The binder covers a surface of the pyridoxal phosphate homeostasis protein from Buchnera aphidicola subsp. Acyrthosiphon pisum that comprises the N-terminal segment, nearby helices and loops, and an isoleucine-rich patch near the C terminus.

Target sequence: MKKITIIAVSKNRNINNIEEAIRSGINNFGENYLQESLIKIENLKKYKNITWHFIGKIQSNKTKKIAQNFSWCQTVDREKIAVLLNKFRPKNLPPINVLIQINNLKELQNNRYIDQYQELAQLILSMPNLNLRGIMAVPSIKTNVIENNLQYEKIKTIFNRFKRQYSSVDTLSLGTSVDIKESLLATSNMVRIGRNIFNI

Starting 90-residue minibinder: MSSTIAAILLIIKLGPRLERQVPEGGVIDKELKVVDKNGTKATILRMERGKDTFTVEFKDSDGNEIEITRNFISDEQRKNDIPFQPKEEQ

The two are predicted to dock like this:
């Protein structure tokens, strides 16, 4: 039995689209762009069960608004971002749930990159306003089956290492509609679905 | 679209109907086969309705067993202000 959280990727969707998804029982939304996200969060605050995930690339000057308005940030990839998110997360909110984004899949055999992710995890664990929940990845789809499968095996290996080392780690955000089967085999428990979830 | 995604979307679409079949605090633990207009098939294995949650365990056409848990809007919140639904008495 695979327990899966569905993140509806709502970039470029209007309020009406999101409200239709809410009526269907969707309560996890992923947003890529801060400015439109803030408008949506404000207009939809009457819905008390919505969980907002920031899934876009993080610029340092946007970390304050991300920390103030999101429950999850899936795209932490460096120390500066973690430090700023911790600095700006209001103490009256629960710690923000963070995922470390694994960006260099081809270079994961290089121990230096693996060490850097472990150092980032240790830094996050030292920060009281962050909650390290796991990792996120966006693999490129390869036509070569062996090369493609290797990406997912590397991701699975990193996730299993993090779960063994860190008791708060329980989340692998991996997979979209195009690679959900490979992602589930790699033990993903969080998938990001775009247009298909808004056309049901 | 893979059979797995199609089954997930079917279960999400059916969510409001499925939760009506399960009283709060209730469990239905038997197979229910569902199909949509496009021929997408899933087999519901178990449904559980909590106070604010609804959990569906289901199988896609390839035999993958999947569990999805969702929070749903309370009857109080639904009654008070879902603003894009026009009132029928109007």
């Amino acid at each position: 039995m695979k327990k899966i959280t569905i993140i509806a990727v709502s970039k470029n969707r209007n309020i009406n689209n999101i409200e239709e998804a809410i009526r269907s029982g969707i309560n996890n939304f992923g947003e890529n762009y801060l400015q439109e996200s803030l408008i949506k969060i404000e207009n939809l605050k009457k819905y008390k069960n919505i969980t907002w995930h920031f899934i876009g690339k993080i610029q340092s000057n946007k970390t304050k608004k991300i920390a103030q308005n999101f429950s999850w940030c899936q795209t932490v990839d460096r120390e500066k971002i973690a430090v700023l998110l911790n600095k700006f997360r209001p103490k009256n909110l629960p710690p923000i749930n963070v995922l470390i984004q694994i960006n260099n899949l081809k270079e994961l055999q290089n121990n230096r990159y693996i060490d850097q992710y472990q150092e980032l995890a240790q830094l996050i664990l030292s920060m009281p306003n962050l909650n390290l929940r796991g990792i996120m990845a966006v693999p490129s789809i390869k036509t070569n089956v062996i090369e493609n499968n290797l990406q997912y095996e590397k991701i699975k290996t990193i996730f299993n290492r993090f779960k063994r080392q860190y008791s708060s780690v329980d989340t692998l955000s991996l997979g979209t509609s195009v690679d959900i089967k490979e992602s589930l085999l790699a033990t993903s428990n969080m998938v990001r679905i775009g247009r298909n979830i808004f056309n049901i | 679209m893979s059979s797995t995604i199609a089954a997930i979307l079917l279960i999400i679409k059916l969510g409001p109907r499925l939760e009506r079949q399960v009283p709060e605090g209730g469990v239905i633990d038997k197979e229910l086969k569902v199909v949509d207009k496009n021929g997408t098939k899933a087999t519901i294995l178990r449904m559980e309705r909590g106070k604010d949650t609804f959990t569906v365990e289901f199988k896609d056409s390839d035999g993958n067993e999947i569990e999805i848990t969702r929070n749903f809007i309370s009857d109080e919140q639904r009654k008070n202000d879902i603003p894009f639904q026009p009132k029928e008495e109007q």

All structures and outcomes here are predicted by computation, and none is measured. Each mutant is built on and compared with the template, the best design up to that point. Residues belong to the binder unless labelled as the target's.

Following I5V/L9Y, the complex shows severely impaired predicted binding. In the template's first helix, I5 rests against target S177, I180 and I193, and L9 against target N196, I197 and I200. The mutant cannot be placed reliably. Shortening one side chain while enlarging the other plausibly spoils the fit to this largely nonpolar patch.

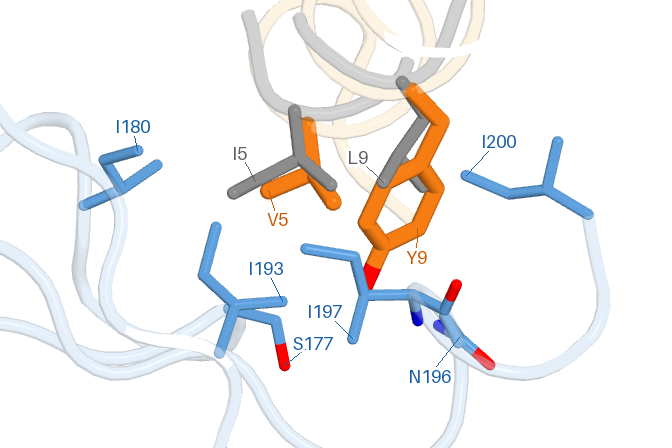
I5V/L9Y beside target S177, I180, I193, N196, I197 and I200, with old side chains gray, new ones orange and target residues blue. Throughout, dashed lines are the polar contacts of just the one model drawn; only those that persist from model to model count as bonds in the text.

I66E/N71T/I82Q is expected to weaken binding greatly. Of these positions, only I66, in the fifth strand, has a firm contact in the template, with target I4. No dependable binding mode emerges. A charge beside that isoleucine is a likely cause, although the mutations are not separated.

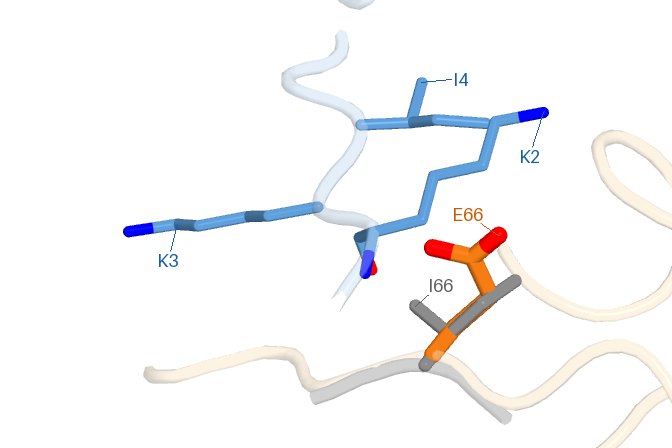
I66E near target K2, K3 and I4, with the old binder superposed on the new pose.

Predicted affinity after I66E/R70H/I82F stands far below that of the template. R70 originally lies against target G25, while I82 has no persistent partner. The docking is again uncertain, and the recurrence of I66E supports, without proving, a need for nonpolar character at position 66.

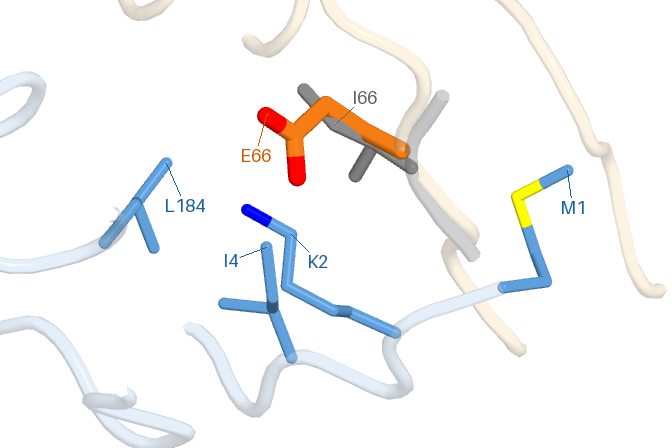
I66E with target M1, K2, I4 and L184.

Following M1N/Q77I, the modelled complex is about equally stable, and the template is retained. Residue 1 leaves target N196 and hydrogen bonds to target E182 and the backbone of target V178, I180 and K181. Residue 77 gives up only marginal contacts. The new bonds may merely replace bonds to water.

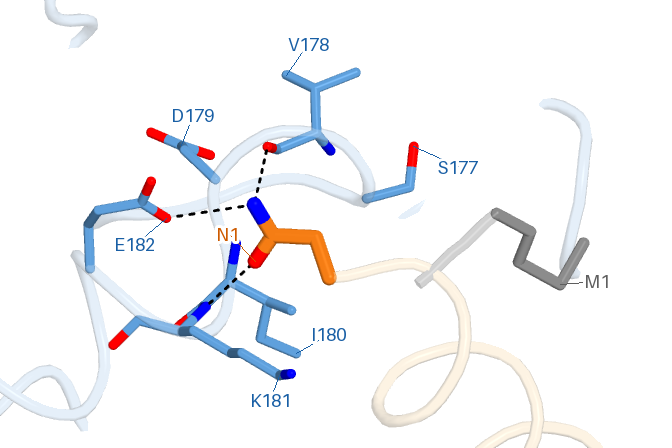
M1N near target residues S177 to E182, with the old binder overlaid on the new pose.

For I73E/P83W/F84Y, the binding prediction is strongly unfavorable. Residue 73 trades packing against target I22 and Y47 for a hydrogen bond to the backbone of target K48. W83 spreads over target E19, R23, K46 and Y47, but I12 separates from target I6 and I26. The added aromatic surface apparently fails to offset the lost packing.

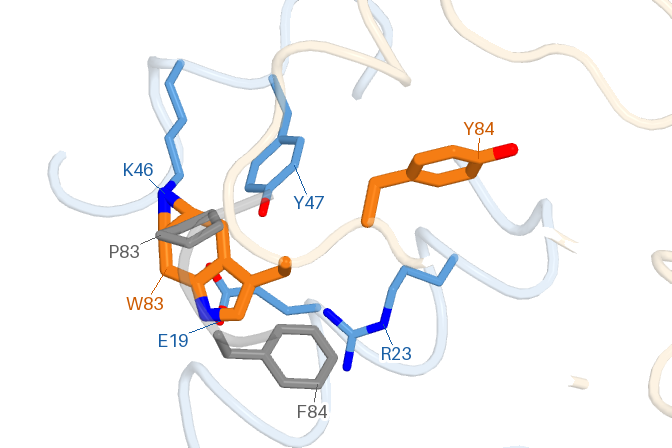
P83W and F84Y with target E19, R23, K46 and Y47, the old binder superposed on the new pose.

Following N71P/F72K/F84Y, the complex shows improved predicted binding, and this mutant becomes the template. P71 settles against target N27 and N49, which N71 only grazes, and K13 reaches target I200. Residue 72 loses its backbone hydrogen bond to target N49, and Y84 has no consistent partner. Proline may help by seating the end of the strand, but its effect is not isolated.

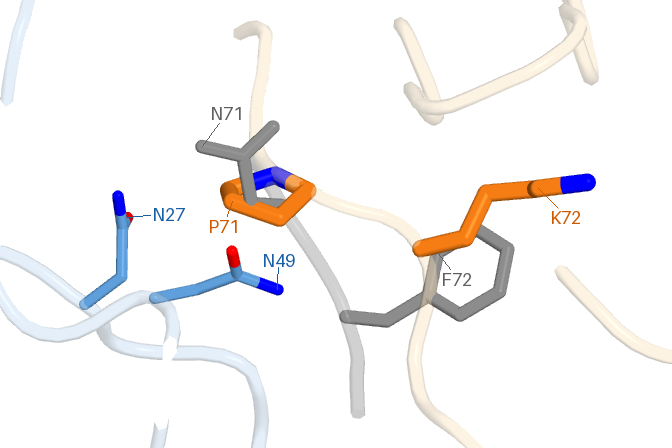
N71P and F72K with target N27 and N49.

E67V/R70Q is expected to weaken binding sharply. V67 preserves the backbone pairing with target K2 and I4, and Q70 replaces packing at target G25 with a hydrogen bond to its backbone. Meanwhile, S3 and T4 lose target K181, and I12 loses target I200. A loosened helix, or removal of the negative charge beside target K3, could be responsible.

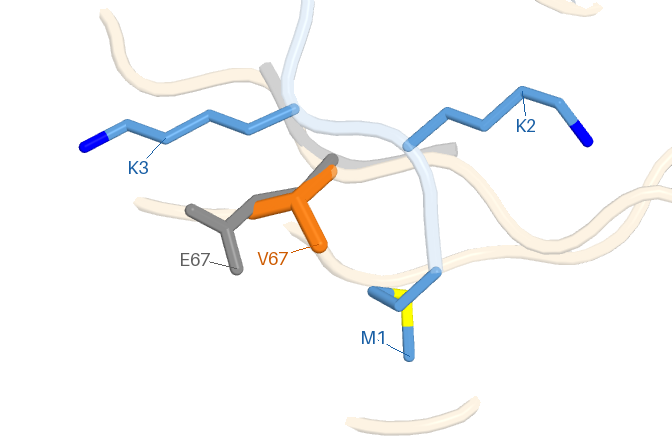
E67V with target M1, K2 and K3.

Computed affinity after R70M/P71N stands below that of the template. M70 keeps the contact with target G25, and the restored N71 hydrogen bonds to target G25, N27 and N49. However, S3 and T4 again release target K181, and I12 leaves target I6, suggesting that losses along the helix outweigh the gains along the strand.

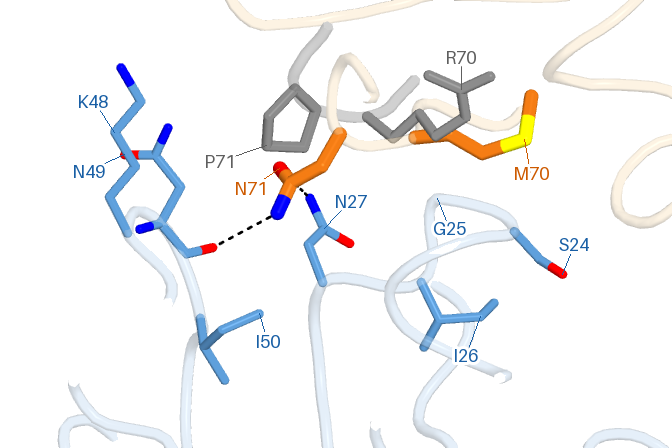
R70M/P71N with target S24 to N27 and K48 to I50.

Following G15K/R70M/P71N, the modelled complex is more stable, and all three mutations are carried forward. Whereas G15 makes no lasting contact, K15 hydrogen bonds to the backbone of target S24. M70 lies against target G25 and I26, N71 bonds to the backbone of target G25 and N49, and I12 gains target I197. Only G15K distinguishes this mutant from the preceding one, so it accounts for the gain in this background. The long lysine probably tethers the helix to an exposed carbonyl.

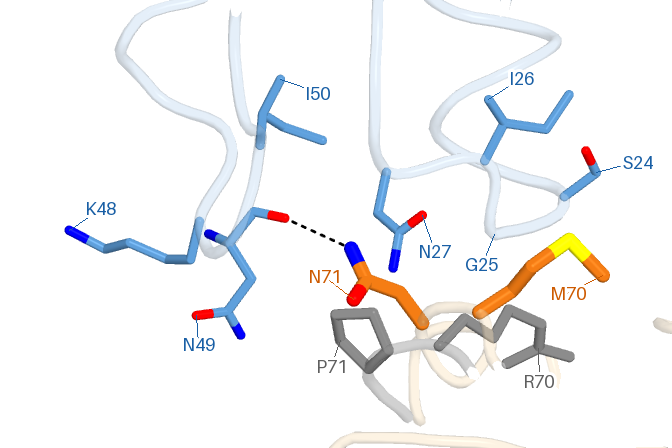
R70M and P71N shown with target S24 to N27 and K48 to I50.

For T4I/K13L, the binding prediction is slightly unfavorable. I4 retains target I180 and K181 and adds target L184, while L13 meets target I200 as the lysine does. The salt bridge from D62 to target K181 disappears, which may cancel any benefit of the extra nonpolar contact.

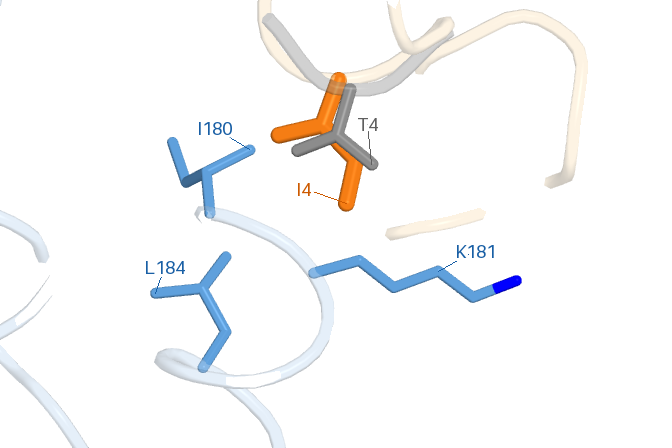
T4I with target I180, K181 and L184.

Following T4Q/E67I/I68L, the complex shows greatly impaired predicted binding. In the template, T4 touches target I180 and K181, E67 pairs with the backbone of target K2 and I4, and I68 meets target I6. Helix and strand change together, and the mutant's placement is too uncertain to reveal which matters more.

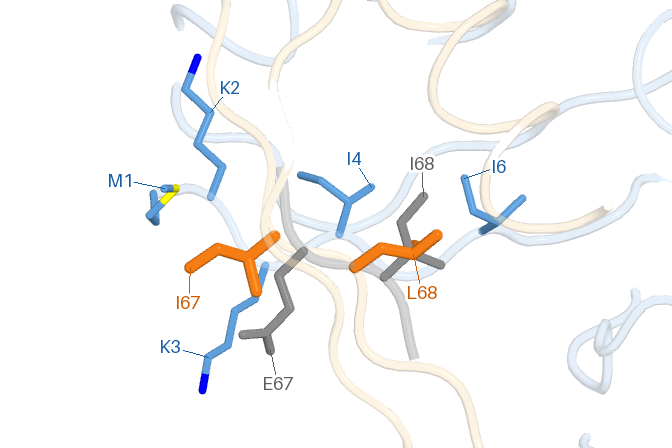
E67I and I68L with target M1 to I4 and I6.

P16Y/E65D/M70S is expected to weaken binding severely. D65 reproduces the glutamate's contacts with target M1 and K2. In contrast, residue 16 loses target S24, and S70 cannot maintain the methionine's packing against target G25 and I26. These losses, with T4 leaving target I180 and I12 leaving target I197, seem the likelier explanation.

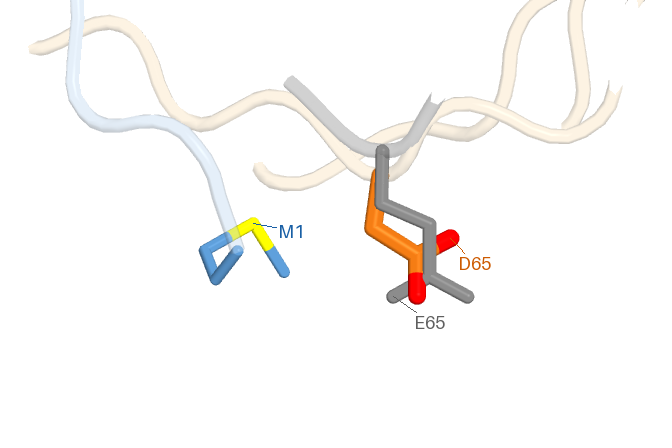
E65D beside target M1.

Predicted affinity after S3V/E57K/M70Q stands far below that of the template. V3 lacks the hydroxyl of S3, and the hydrogen bond to target K181 is lost. Q70 keeps target G25 but not target I26, and K57 still touches target M1 despite its reversed charge. I12 also parts from target I26 and I197, so several losses may contribute.

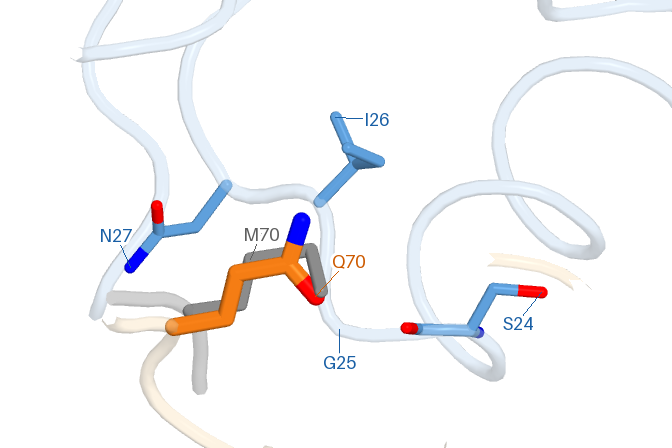
M70Q with target S24, G25, I26 and N27.

Following S2W/T4Y, the modelled complex is much less stable and has no well-defined arrangement. The template's small S2 and T4 sit close against target K181, with T4 also touching target I180. Aromatic rings here probably crowd the start of the helix off the surface.

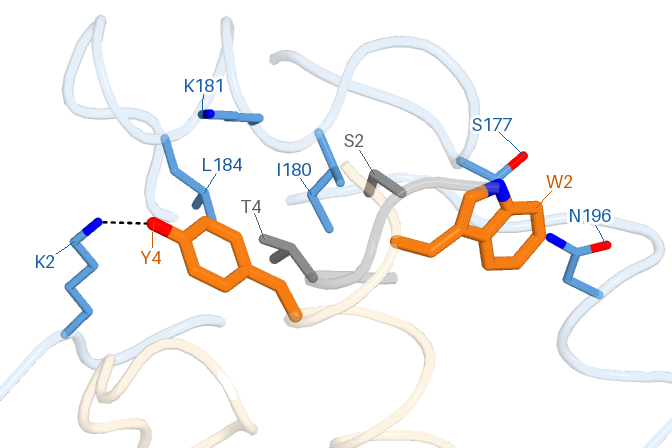
S2W/T4Y with target K2, S177, I180, K181, L184 and N196.

For M1K/I5K, the binding prediction is unfavorable. Residue 1 has little contact to lose. K5 still reaches target S177 and I180 but not target I193, and L9 loses target I197. An ammonium group presumably cannot settle among these isoleucines as a hydrocarbon side chain does.

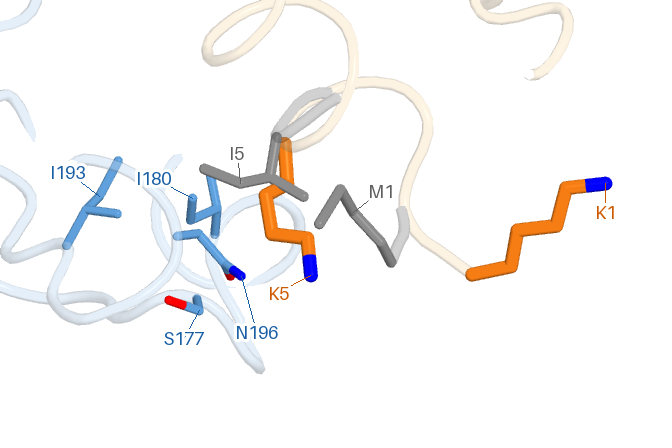
M1K/I5K with target S177, I180, I193 and N196.

Following D29E/K72F, the complex shows slightly improved predicted binding, and the mutant becomes the template. Neither position engages the target consistently, before or after. Elsewhere, I8 regains target I6, the backbone of T69 bonds to target N27, and P16 leaves target S24. Direct contacts do not explain this small gain.

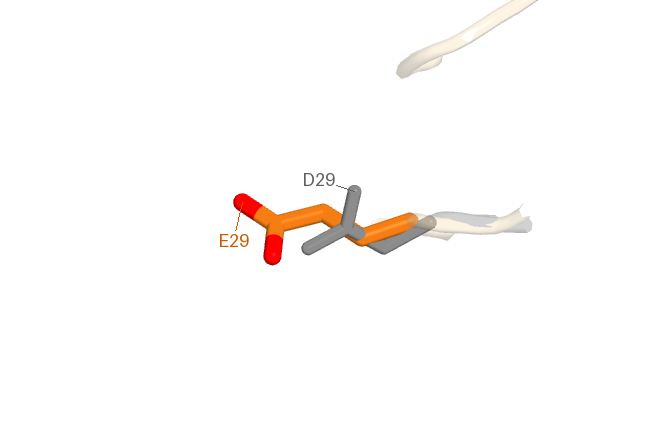
D29E, with no target residue near enough to be drawn.

I5N/N71T/Y84Q is expected to weaken binding. N5 loses target I180 and I193, consistent with a need for nonpolar bulk there. T71 keeps the backbone pairing with target G25 but not the bond to target N49. Y84, which in this template touches target I15, E19 and N43, gives way to a glutamine lying against target Y47. Any of these changes could contribute.

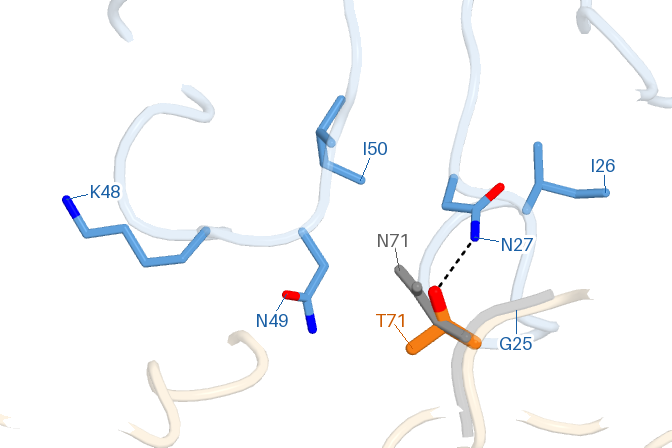
N71T with target G25 to N27 and K48 to I50.

Computed affinity after E57V/N71T/D81Y stands below that of the template. V57 stays against target M1, while T71 again lacks the bond to target N49. Y81 touches target R23 and Y47 but forfeits the aspartate's salt bridge to the former and hydrogen bond to the latter. Lost polar pairing is a plausible cause.

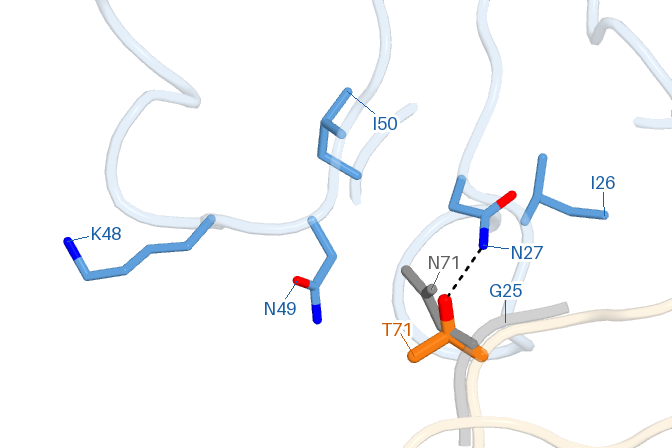
N71T shown with target G25, I26, N27, K48, N49 and I50.

The best design is therefore the template established by D29E/K72F, whose predicted binding is far better than that of the starting design. Because positions 71 and 72 have reverted, its net mutations are G15K/D29E/R70M/F84Y.

Final sequence: MSSTIAAILLIIKLKPRLERQVPEGGVIEKELKVVDKNGTKATILRMERGKDTFTVEFKDSDGNEIEITMNFISDEQRKNDIPYQPKEEQ

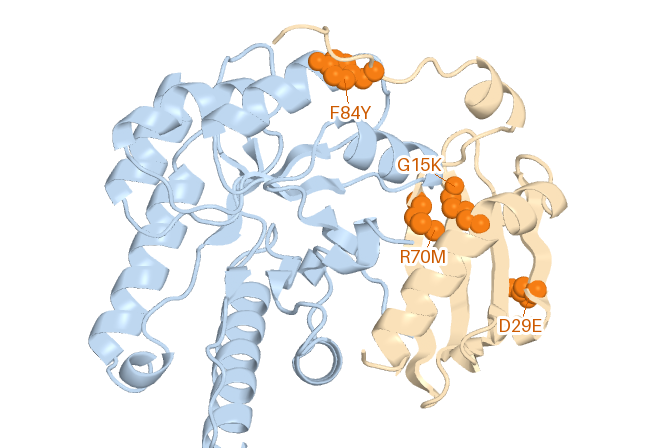
The final complex, with the target pale blue, the binder pale orange and side chains that differ from the start as orange spheres.

The predictions favor a binder that holds this target with a helix and a strand together. Along the helix, aliphatic I5, I8, L9 and I12 cover target I6, I180, I193, I197 and I200. Small polar residues at positions 2 to 4 and an acidic D62 suit the region around target K181, while K15 reaches the backbone of target S24. Along the strand, E65 and E67 pair with the target's N-terminal backbone, and nonpolar I66 and I68 meet target I4 and I6. M70 and N71 fit the target loop around G25, although this pair is favored only in the presence of K15. Further on, an acidic D81 complements target R23, and an aromatic Y84 rests against target I15 and N43.

The predictions disfavor mutants with smaller or polar side chains at position 5, aromatic bulk at positions 2, 4 or 9, glutamate at 66, branched nonpolar residues at 67, or serine, glutamine or histidine at 70. Each of these preferences is inferred from combined mutations. Added local contacts seldom improve predicted binding when the helix loses its own contacts in exchange.